The target was a lipocalin-like domain-containing protein from Cytophagales: MKRTFNTPLHYLASLLLLLSMFTYACGSKEGKVEGVNMLYGTESKMWKTRREEDASGDKVKQSSEQKQEELRFFANGQYVMTSPTESVNGKYTFDQAAKKITLTPDNGNTANTFDVVTLTDDRLTLRSPSGAELQLEAE

The starting binder was a nanobody: EVQLVESGGGLVQAGGSLRLFCAASGFIISKYSFAWLRQAPGKRREWVALISIGGRTNYADSVKDRFTISRDNAKNTVSLQMNSLKPEDTAIYFCARRRMFIPDLWGQGTQVTVSS

In silico complex, binder last:
């Protein structure tokens, strides 16, 4: 009696094609979010902008001054943002379960909460409530 | 001293218009992006409008097509034109300077009250 189904070889070839298509689906902007110690390393870690995207996902061109801006997080819950012309201090909290970071400048009275899309030893991606993204790279 | 000061708020009837101003002193606005945010009584502060260094703008859905953010580098001001105002637009409006998405300078705010 002849089988109406494909031979094992046909199923294997089809499965391999499906698996290869699935392996190429790797391209999500959402990444791994490791522990808060990745943000500051041993005592502090400095971050610079690698890429900024607006809420539509389009790249935002950086000025020469913006390329020199630095964001440093400290283990003690402080951050410093610096440029060639000035520095601003503030405090942060990291909600690991919610994957959110809240930054509160010392000279301001408003907490600013961002989604943490990616946090590894050398990558940090923040998403604002507007949907814009800031992709940072550790130095 | 580096500061932002908002002005132009007031009482207006629904359907009316207001123009808010954000005056910067102690620094040149052309090197920064800015946001307008608002906070109604008992509510969290919410994003309203953004303007980049290059002049690209973005708006919250609730104000799109009614509000226009702009900048005047000669006067060192950022402004928010608010048209077709609704009672739900009643809030304190804040101007913020931004670096790397992080507001690093805020004004004290200006009250906008829209009556029905």
């Amino acid at each position: 009696m002849k089988r109406t189904f494909n031979t094992p070889l046909h199923y294997l070839a089809s499965l391999l094609l499906l698996l290869s298509m699935f392996t190429y689906a790797c391209g999500s902007k959402e990444g791994k979010v490791e522990g808060v110690n990745m943000l500051y390393g041993t005592e502090s870690k400095m971050w610079k902008t690698r890429r900024e995207e607006d809420a539509s996902g389009d790249k935002v061109k950086q000025s020469s001054e913006q390329k020199q801006e630095e964001l440093r997080f400290f283990a003690n819950g402080q951050y410093v943002m610096t440029s060639p012309t000035e520095s601003v201090n503030g405090k942060y909290t990291f909600d690991q379960a919610a994957k959110k970071i809240t930054l509160t400048p010392d000279n301001g009275n408003t907490a600013n909460t961002f989604d943490v899309v990616t946090l590894t030893d050398d990558r940090l991606t923040l998403r604002s409530p507007s949907g814009a993204e800031l992709q940072l790279e550790a130095e | 001293e580096v500061q932002l000061v908002e002005s132009g708020g007031g009482l207006v009837q629904a359907g009316g218009s207001l123009r808010l101003f954000c005056a910067a002193s102690g620094f040149i606005i052309s090197k920064y992006s800015f946001a307008w945010l608002r906070q109604a009584p008992g509510k969290r502060r919410e994003w309203v409008a953004l303007i980049s260094i290059g002049g690209r703008t973005n708006y919250a859905d609730s104000v799109k097509d009614r509000f226009t953010i702009s900048r005047d580098n000669a006067k060192n001001t950022v402004s928010l034109q608010m048209n077709s105002l609704k009672p739900e637009d009643t809030a304190i409006y804040f101007c913020a300077r931004r670096r790397m998405f992080i507001p690093d300078l805020w004004g004290q705010g200006t009250q906008v009250t829209v009556s029905s």

The site lay across the target's strands, where hydrophobic L71, M81, L103, F114 and L134 were bordered by acidic E52, E69 and E86. The binder's CDR3 covered this patch, while CDR1 and CDR2 reached target E65, Q66 and D54. All structures and effects described come from a prediction model, not from measurement, and real binding may differ.

Numbering is sequential along each chain, not by an antibody scheme. Each step made swaps in the reference, the best binder so far, and only swaps that produced a new reference were carried forward.

## Step 1: Y32R, R99K

In CDR1, Y32 grazed target E65. In CDR3, R99 lay against target E69 and M81, hydrogen-bonded to S83 and formed a salt bridge with E86. The pair came out behind in the prediction. The variant could not be placed confidently, leaving the cause unclear.

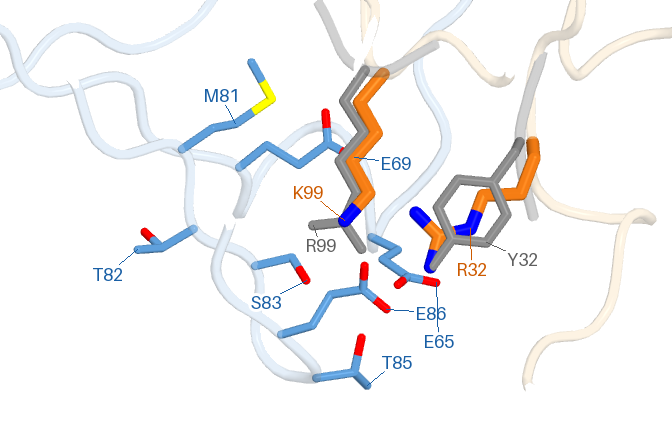
R99K and Y32R laid onto the earlier pose near target E65, E69 and E86, with old side chains gray, new ones orange and target residues blue. Only one of the repeated predictions is pictured each time, with dashes for its possible hydrogen bonds; only those that persist from model to model count as bonds in the text.

## Step 2: F101G

The ring of CDR3 residue F101 rested on target E52, F114, S128 and A132 to L134. Removing it was predicted to be neutral. The ring may have contributed little, although the glycine variant's pose was uncertain.

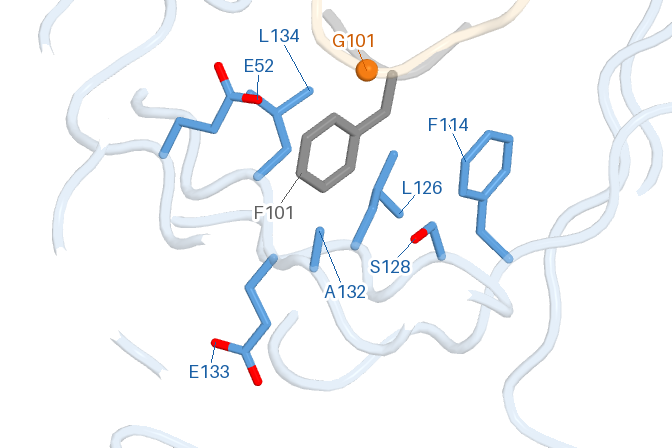
F101G beside target E52, F114 and L134.

## Step 3: F101M

The same ring, next to target F114 and L134, gave way to methionine. The modelled interface improved, and this became the reference. M101 retained target F114 and A132 to L134, while binder R99 lost its bond to target S83. A flexible hydrophobic chain probably fitted here more easily than a rigid ring.

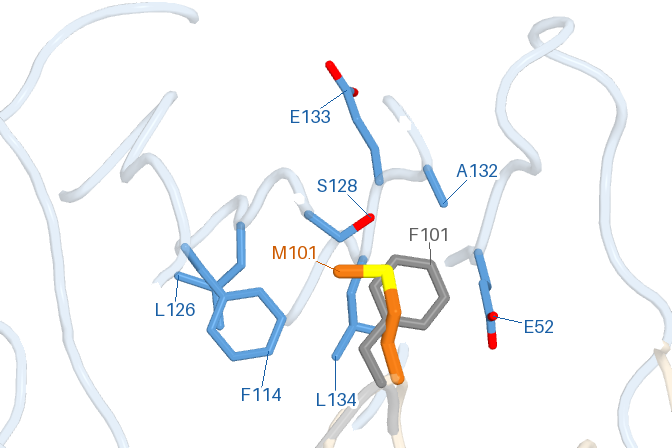
F101M among target F114, A132, E133 and L134.

## Step 4: Y32W, S33P, R98H

Binder Y32 and R98 brushed target E86 and E52 respectively, and S33 in CDR1 had no steady partner. The variant came out level in the prediction. W32 and P33 made only glancing contacts and H98 no lasting ones, suggesting peripheral positions, though binder R99 regained its bond to target S83.

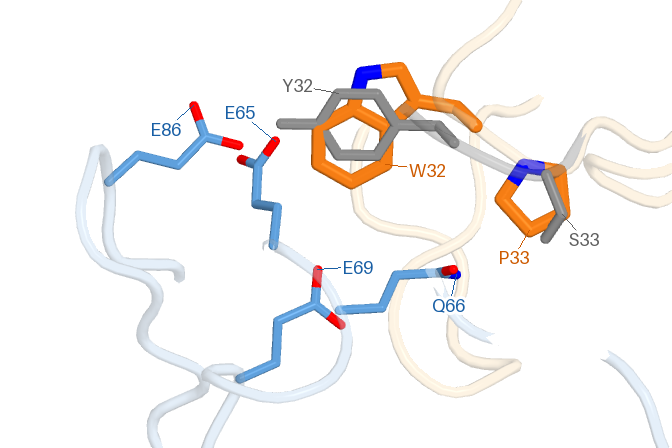
Y32W and S33P near target E65, Q66, E69 and E86.

## Step 5: D104Q

D104 in CDR3 sat near the like charge of target E86, touched V88 and bonded to N107 through the backbone. Glutamine made binding less likely, by the model. No reliable pose emerged to explain this, but removing the charge was evidently not enough to help.

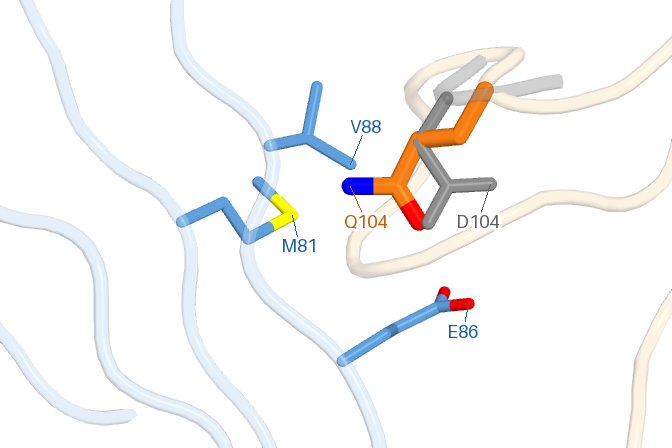
D104Q beside target M81, E86 and V88.

## Step 6: N58Y, M101R

N58 in CDR2 skimmed target D54 and A55, while binder M101 lay on target F114 and L134. These swaps were predicted to be deleterious, and the pose was uncertain. Putting a charge on a hydrophobic patch was a plausible cause, though the tyrosine could also have contributed.

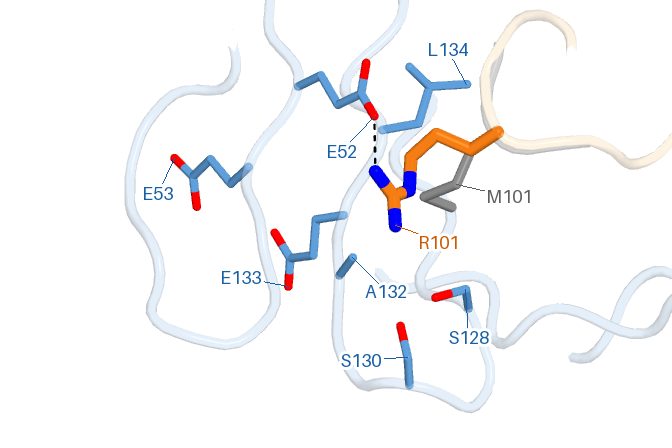
M101R near target E52, A132, E133 and L134.

## Step 7: G54Q, D104H

G54 in CDR2 had no stable contact, and binder D104 still faced target E86. The pair came out ahead in the prediction and was kept. H104 hydrogen-bonded to target E86 and rested against M81 and V88, while Q54 just reached target V60 and K61. Trading repulsion for a bond and ring packing may have helped, but neither swap was tested alone.

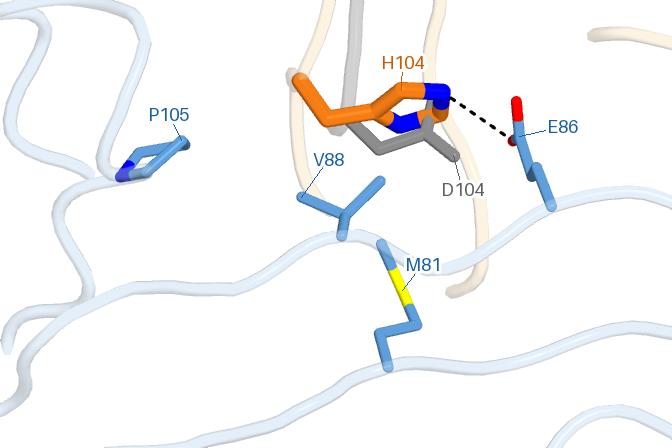
D104H with target M81, E86, V88 and P105.

## Step 8: R56K, N58D

In CDR2, R56 formed a salt bridge with target D54, and N58 lightly touched target A55. Predicted binding hardly changed. K56 bridged to both target D54 and D58, while the binder's new aspartate grazed target A55 and S130. Adding an acid beside an acidic loop may have offset the extra bridge.

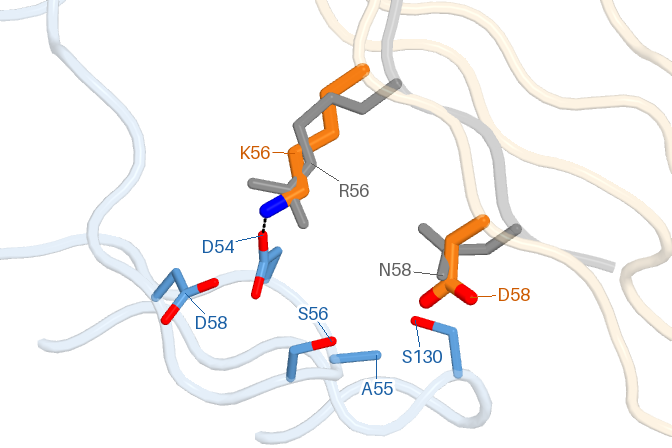
R56K and N58D near target D54, A55, D58 and S130.

## Step 9: Y32F, R99W, P103W

Binder Y32 brushed target T85 and E86, R99 paired with target E65, E69 and E86, and P103 leaned on target N112. The modelled interface deteriorated. W99 spread across target E69, M81 to S83, E86 and V88, and W103 gained a backbone bond to target N112. The loss of R99's salt bridges and of H104's bond to target E86 possibly outweighed the broader contact.

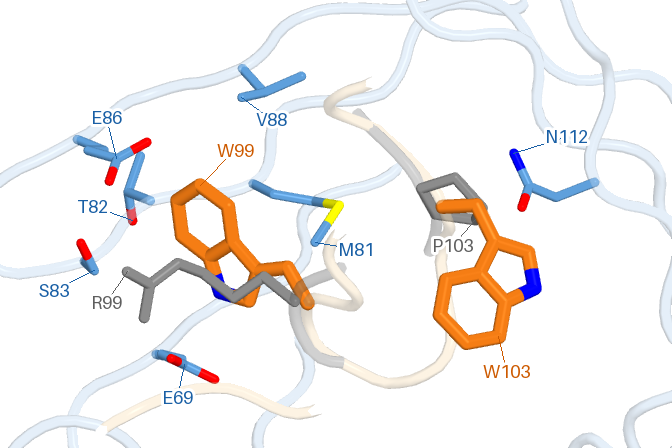
R99W and P103W with target E69, M81, E86 and N112.

## Step 10: S52N, R99M

S52 in CDR2 lacked a steady partner, whereas binder R99 held its salt bridges and lay along target M81 and S83. By the model, the variant was more likely to bind, and it became the reference. N52 reached target V60, and M99 stayed against target E69 and M81. The salt bridges thus seemed dispensable, though either swap could have supplied the gain.

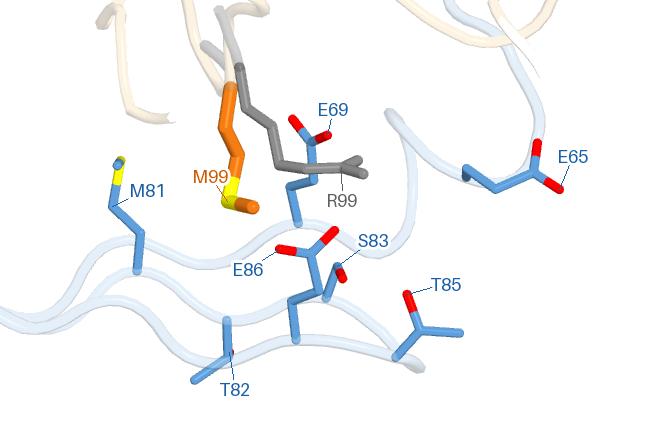
R99M among target E65, E69, M81 and E86.

## Step 11: M101L

Binder M101 now touched target E52 and A132 to L134. Leucine was predicted to be neutral and was not kept. It met the same residues, as might be expected of a similarly sized hydrophobic chain.

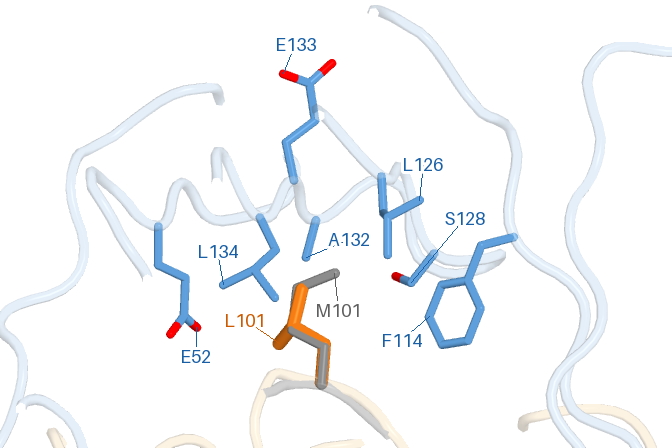
M101L beside target E52, A132, E133 and L134.

## Step 12: M99I, M100N, H104S

Binder M99 covered target E69 and M81, M100 reached target K48, E69 to L71 and L134, and H104 rested on target M81 and V88. This variant fell far behind in the prediction. N100 and S104 hydrogen-bonded to target T49 and E86 respectively, but the swapped positions no longer covered target L71, M81 or V88. The new polar bonds probably could not replace that hydrophobic packing.

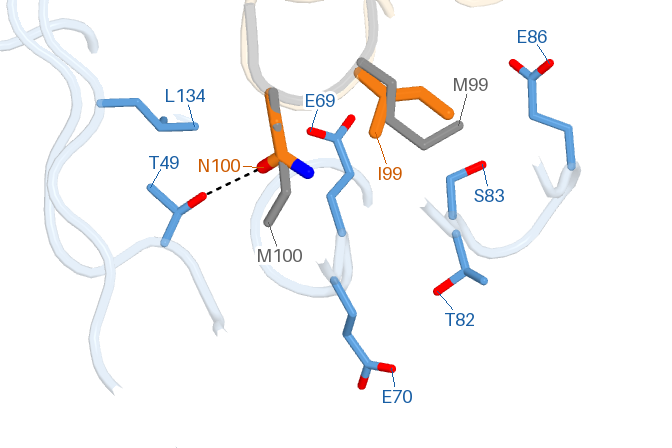
M100N and M99I near target T49, E69, E86 and L134.

## Step 13: I53T

I53 in CDR2 sat against target S63 and Q66. Threonine left predicted binding about the same, so the reference stood. T53 only grazed target K61 and Q66, suggesting that the isoleucine's packing mattered little.

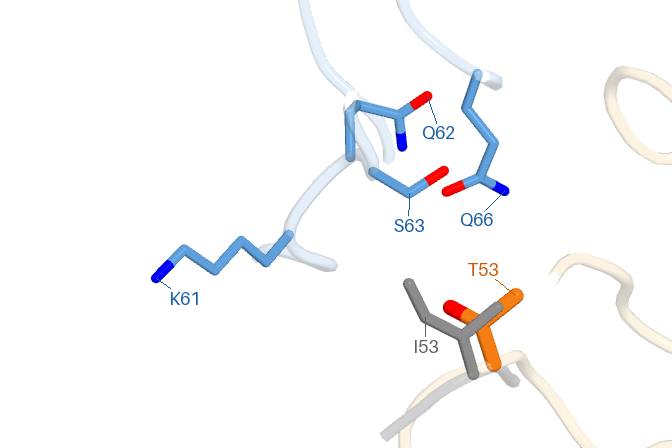
I53T near target K61, S63 and Q66.

## Step 14: I53T, I102V

I53T returned alongside a swap at CDR3 residue I102, which contacted target M81, L103 and F114. Together they were predicted to be beneficial, and both were kept. V102 held those partners and added target P105. Binder M99, M100 and M101 gained target T82, M81 and F114 respectively, while framework R45 lost target T110. Since I53T alone had been neutral, the smaller valine probably helped CDR3 settle, perhaps in concert with the threonine.

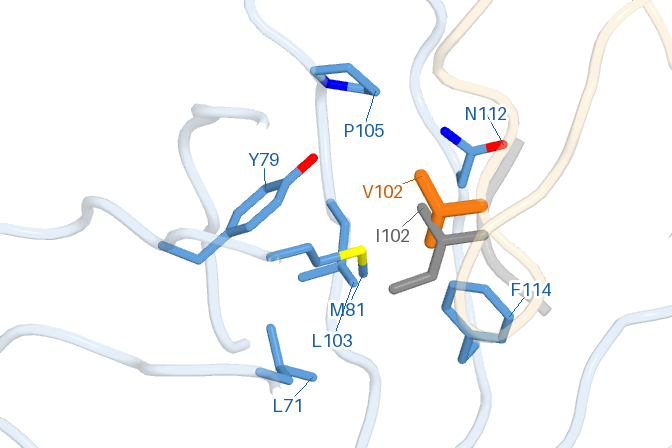
I102V among target M81, L103, P105 and F114.

## Step 15: K31S, R98E, M101L

K31 in CDR1 touched target E65 and made a backbone bond to S63. Binder R98 had no steady contact, and M101 lay on target F114, S128, A132 and L134. The modelled interface improved greatly, giving a new reference.

S31 added a hydrogen bond to target E65, L101 added contact with target E133, and binder L50 and N58 engaged target S130. E98 found no steady partner. M101L had been neutral earlier, which pointed to the other swaps or the combination, but the contacts did not fully explain so large a gain.

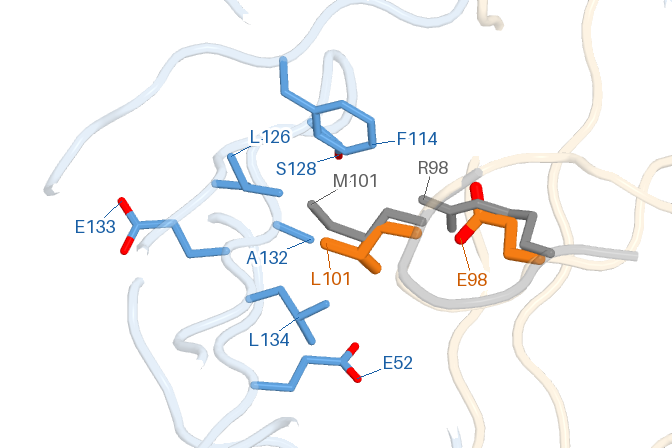
M101L and R98E with target E52, F114, E133 and L134.

## Step 16: Y32F, M100I

Binder Y32 rested on target E65, and M100 on target E69 to L71, L134 and L136. The model found binding about equally likely. F32 retained its partner, while I100 kept a backbone bond to target E69 and exchanged L136 for M81. Both swaps apparently preserved enough packing.

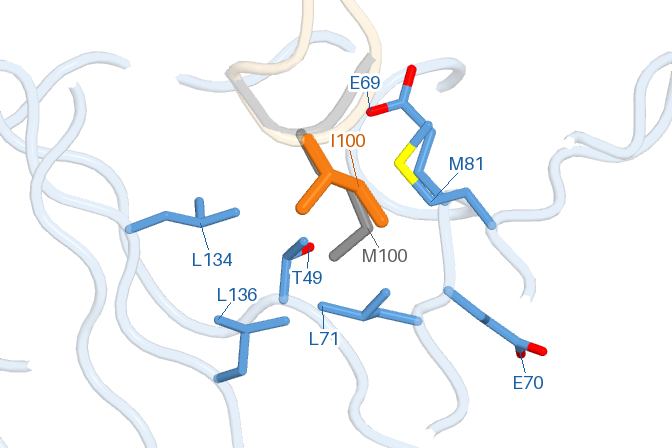
M100I among target E69, L71, M81, L134 and L136.

## Step 17: P103R

P103 in CDR3 made only slight contact with target N112. Arginine came out behind in the prediction. It formed a backbone bond to target N112, but binder S31, Y32 and N52 lost contacts with target S63, E65 and V60 respectively. Proline may have held CDR3 in a shape that let the other loops engage.

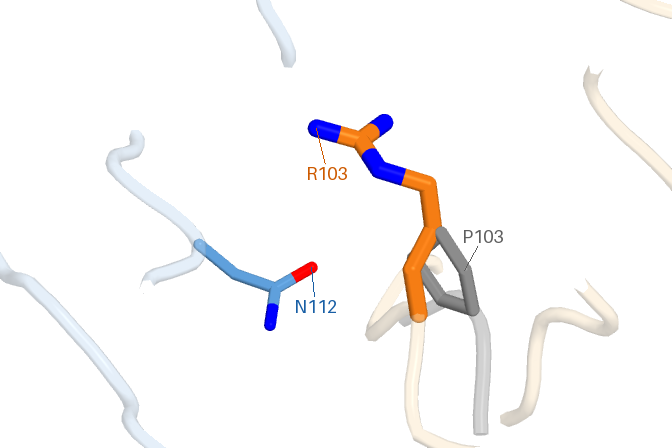
P103R beside target N112.

## The final design

The best design came from step 15, carrying K31S, S52N, I53T, G54Q, R98E, R99M, F101L, I102V and D104H. It came out far ahead of the start in the prediction, with a confidently modelled interface.

Its sequence was: EVQLVESGGGLVQAGGSLRLFCAASGFIISSYSFAWLRQAPGKRREWVALINTQGRTNYADSVKDRFTISRDNAKNTVSLQMNSLKPEDTAIYFCAREMMLVPHLWGQGTQVTVSS

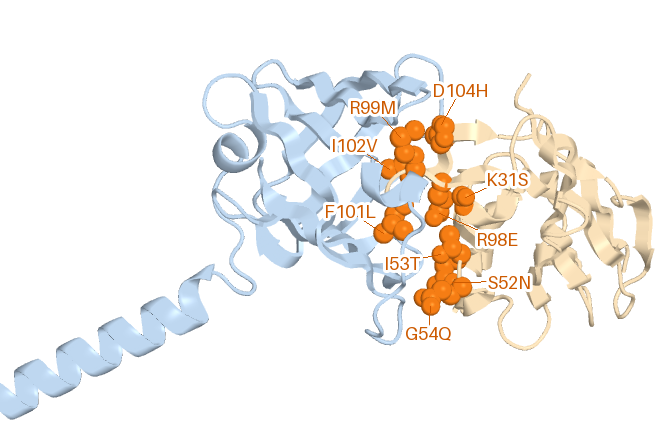
The final complex, with the target pale blue, the binder pale orange and side chains changed from the start as orange spheres.

## What the predictions favored

The predictions favored moderately sized hydrophobic side chains along CDR3: methionine at 99 against target M81, methionine or isoleucine at 100 against target L71 and L134, and leucine or methionine at 101 with valine at 102 around target F114. Proline at binder 103 and histidine at 104, beside target E86, completed this stretch.

Around it, the favored design used polar contacts: binder S31 with target E65, T53 and Q54 with the backbone of target K61, and salt bridges from R56 and R97 to target D54 and E86. Many swaps arrived together, so their individual worth remained uncertain.

Despite the site's acidity, added positive charge brought no predicted reward. The model disfavored arginine at binder 103 and glutamine at 104, along with combinations that put arginine at 101, tryptophans at 99 and 103, or small polar residues at 100 and 104.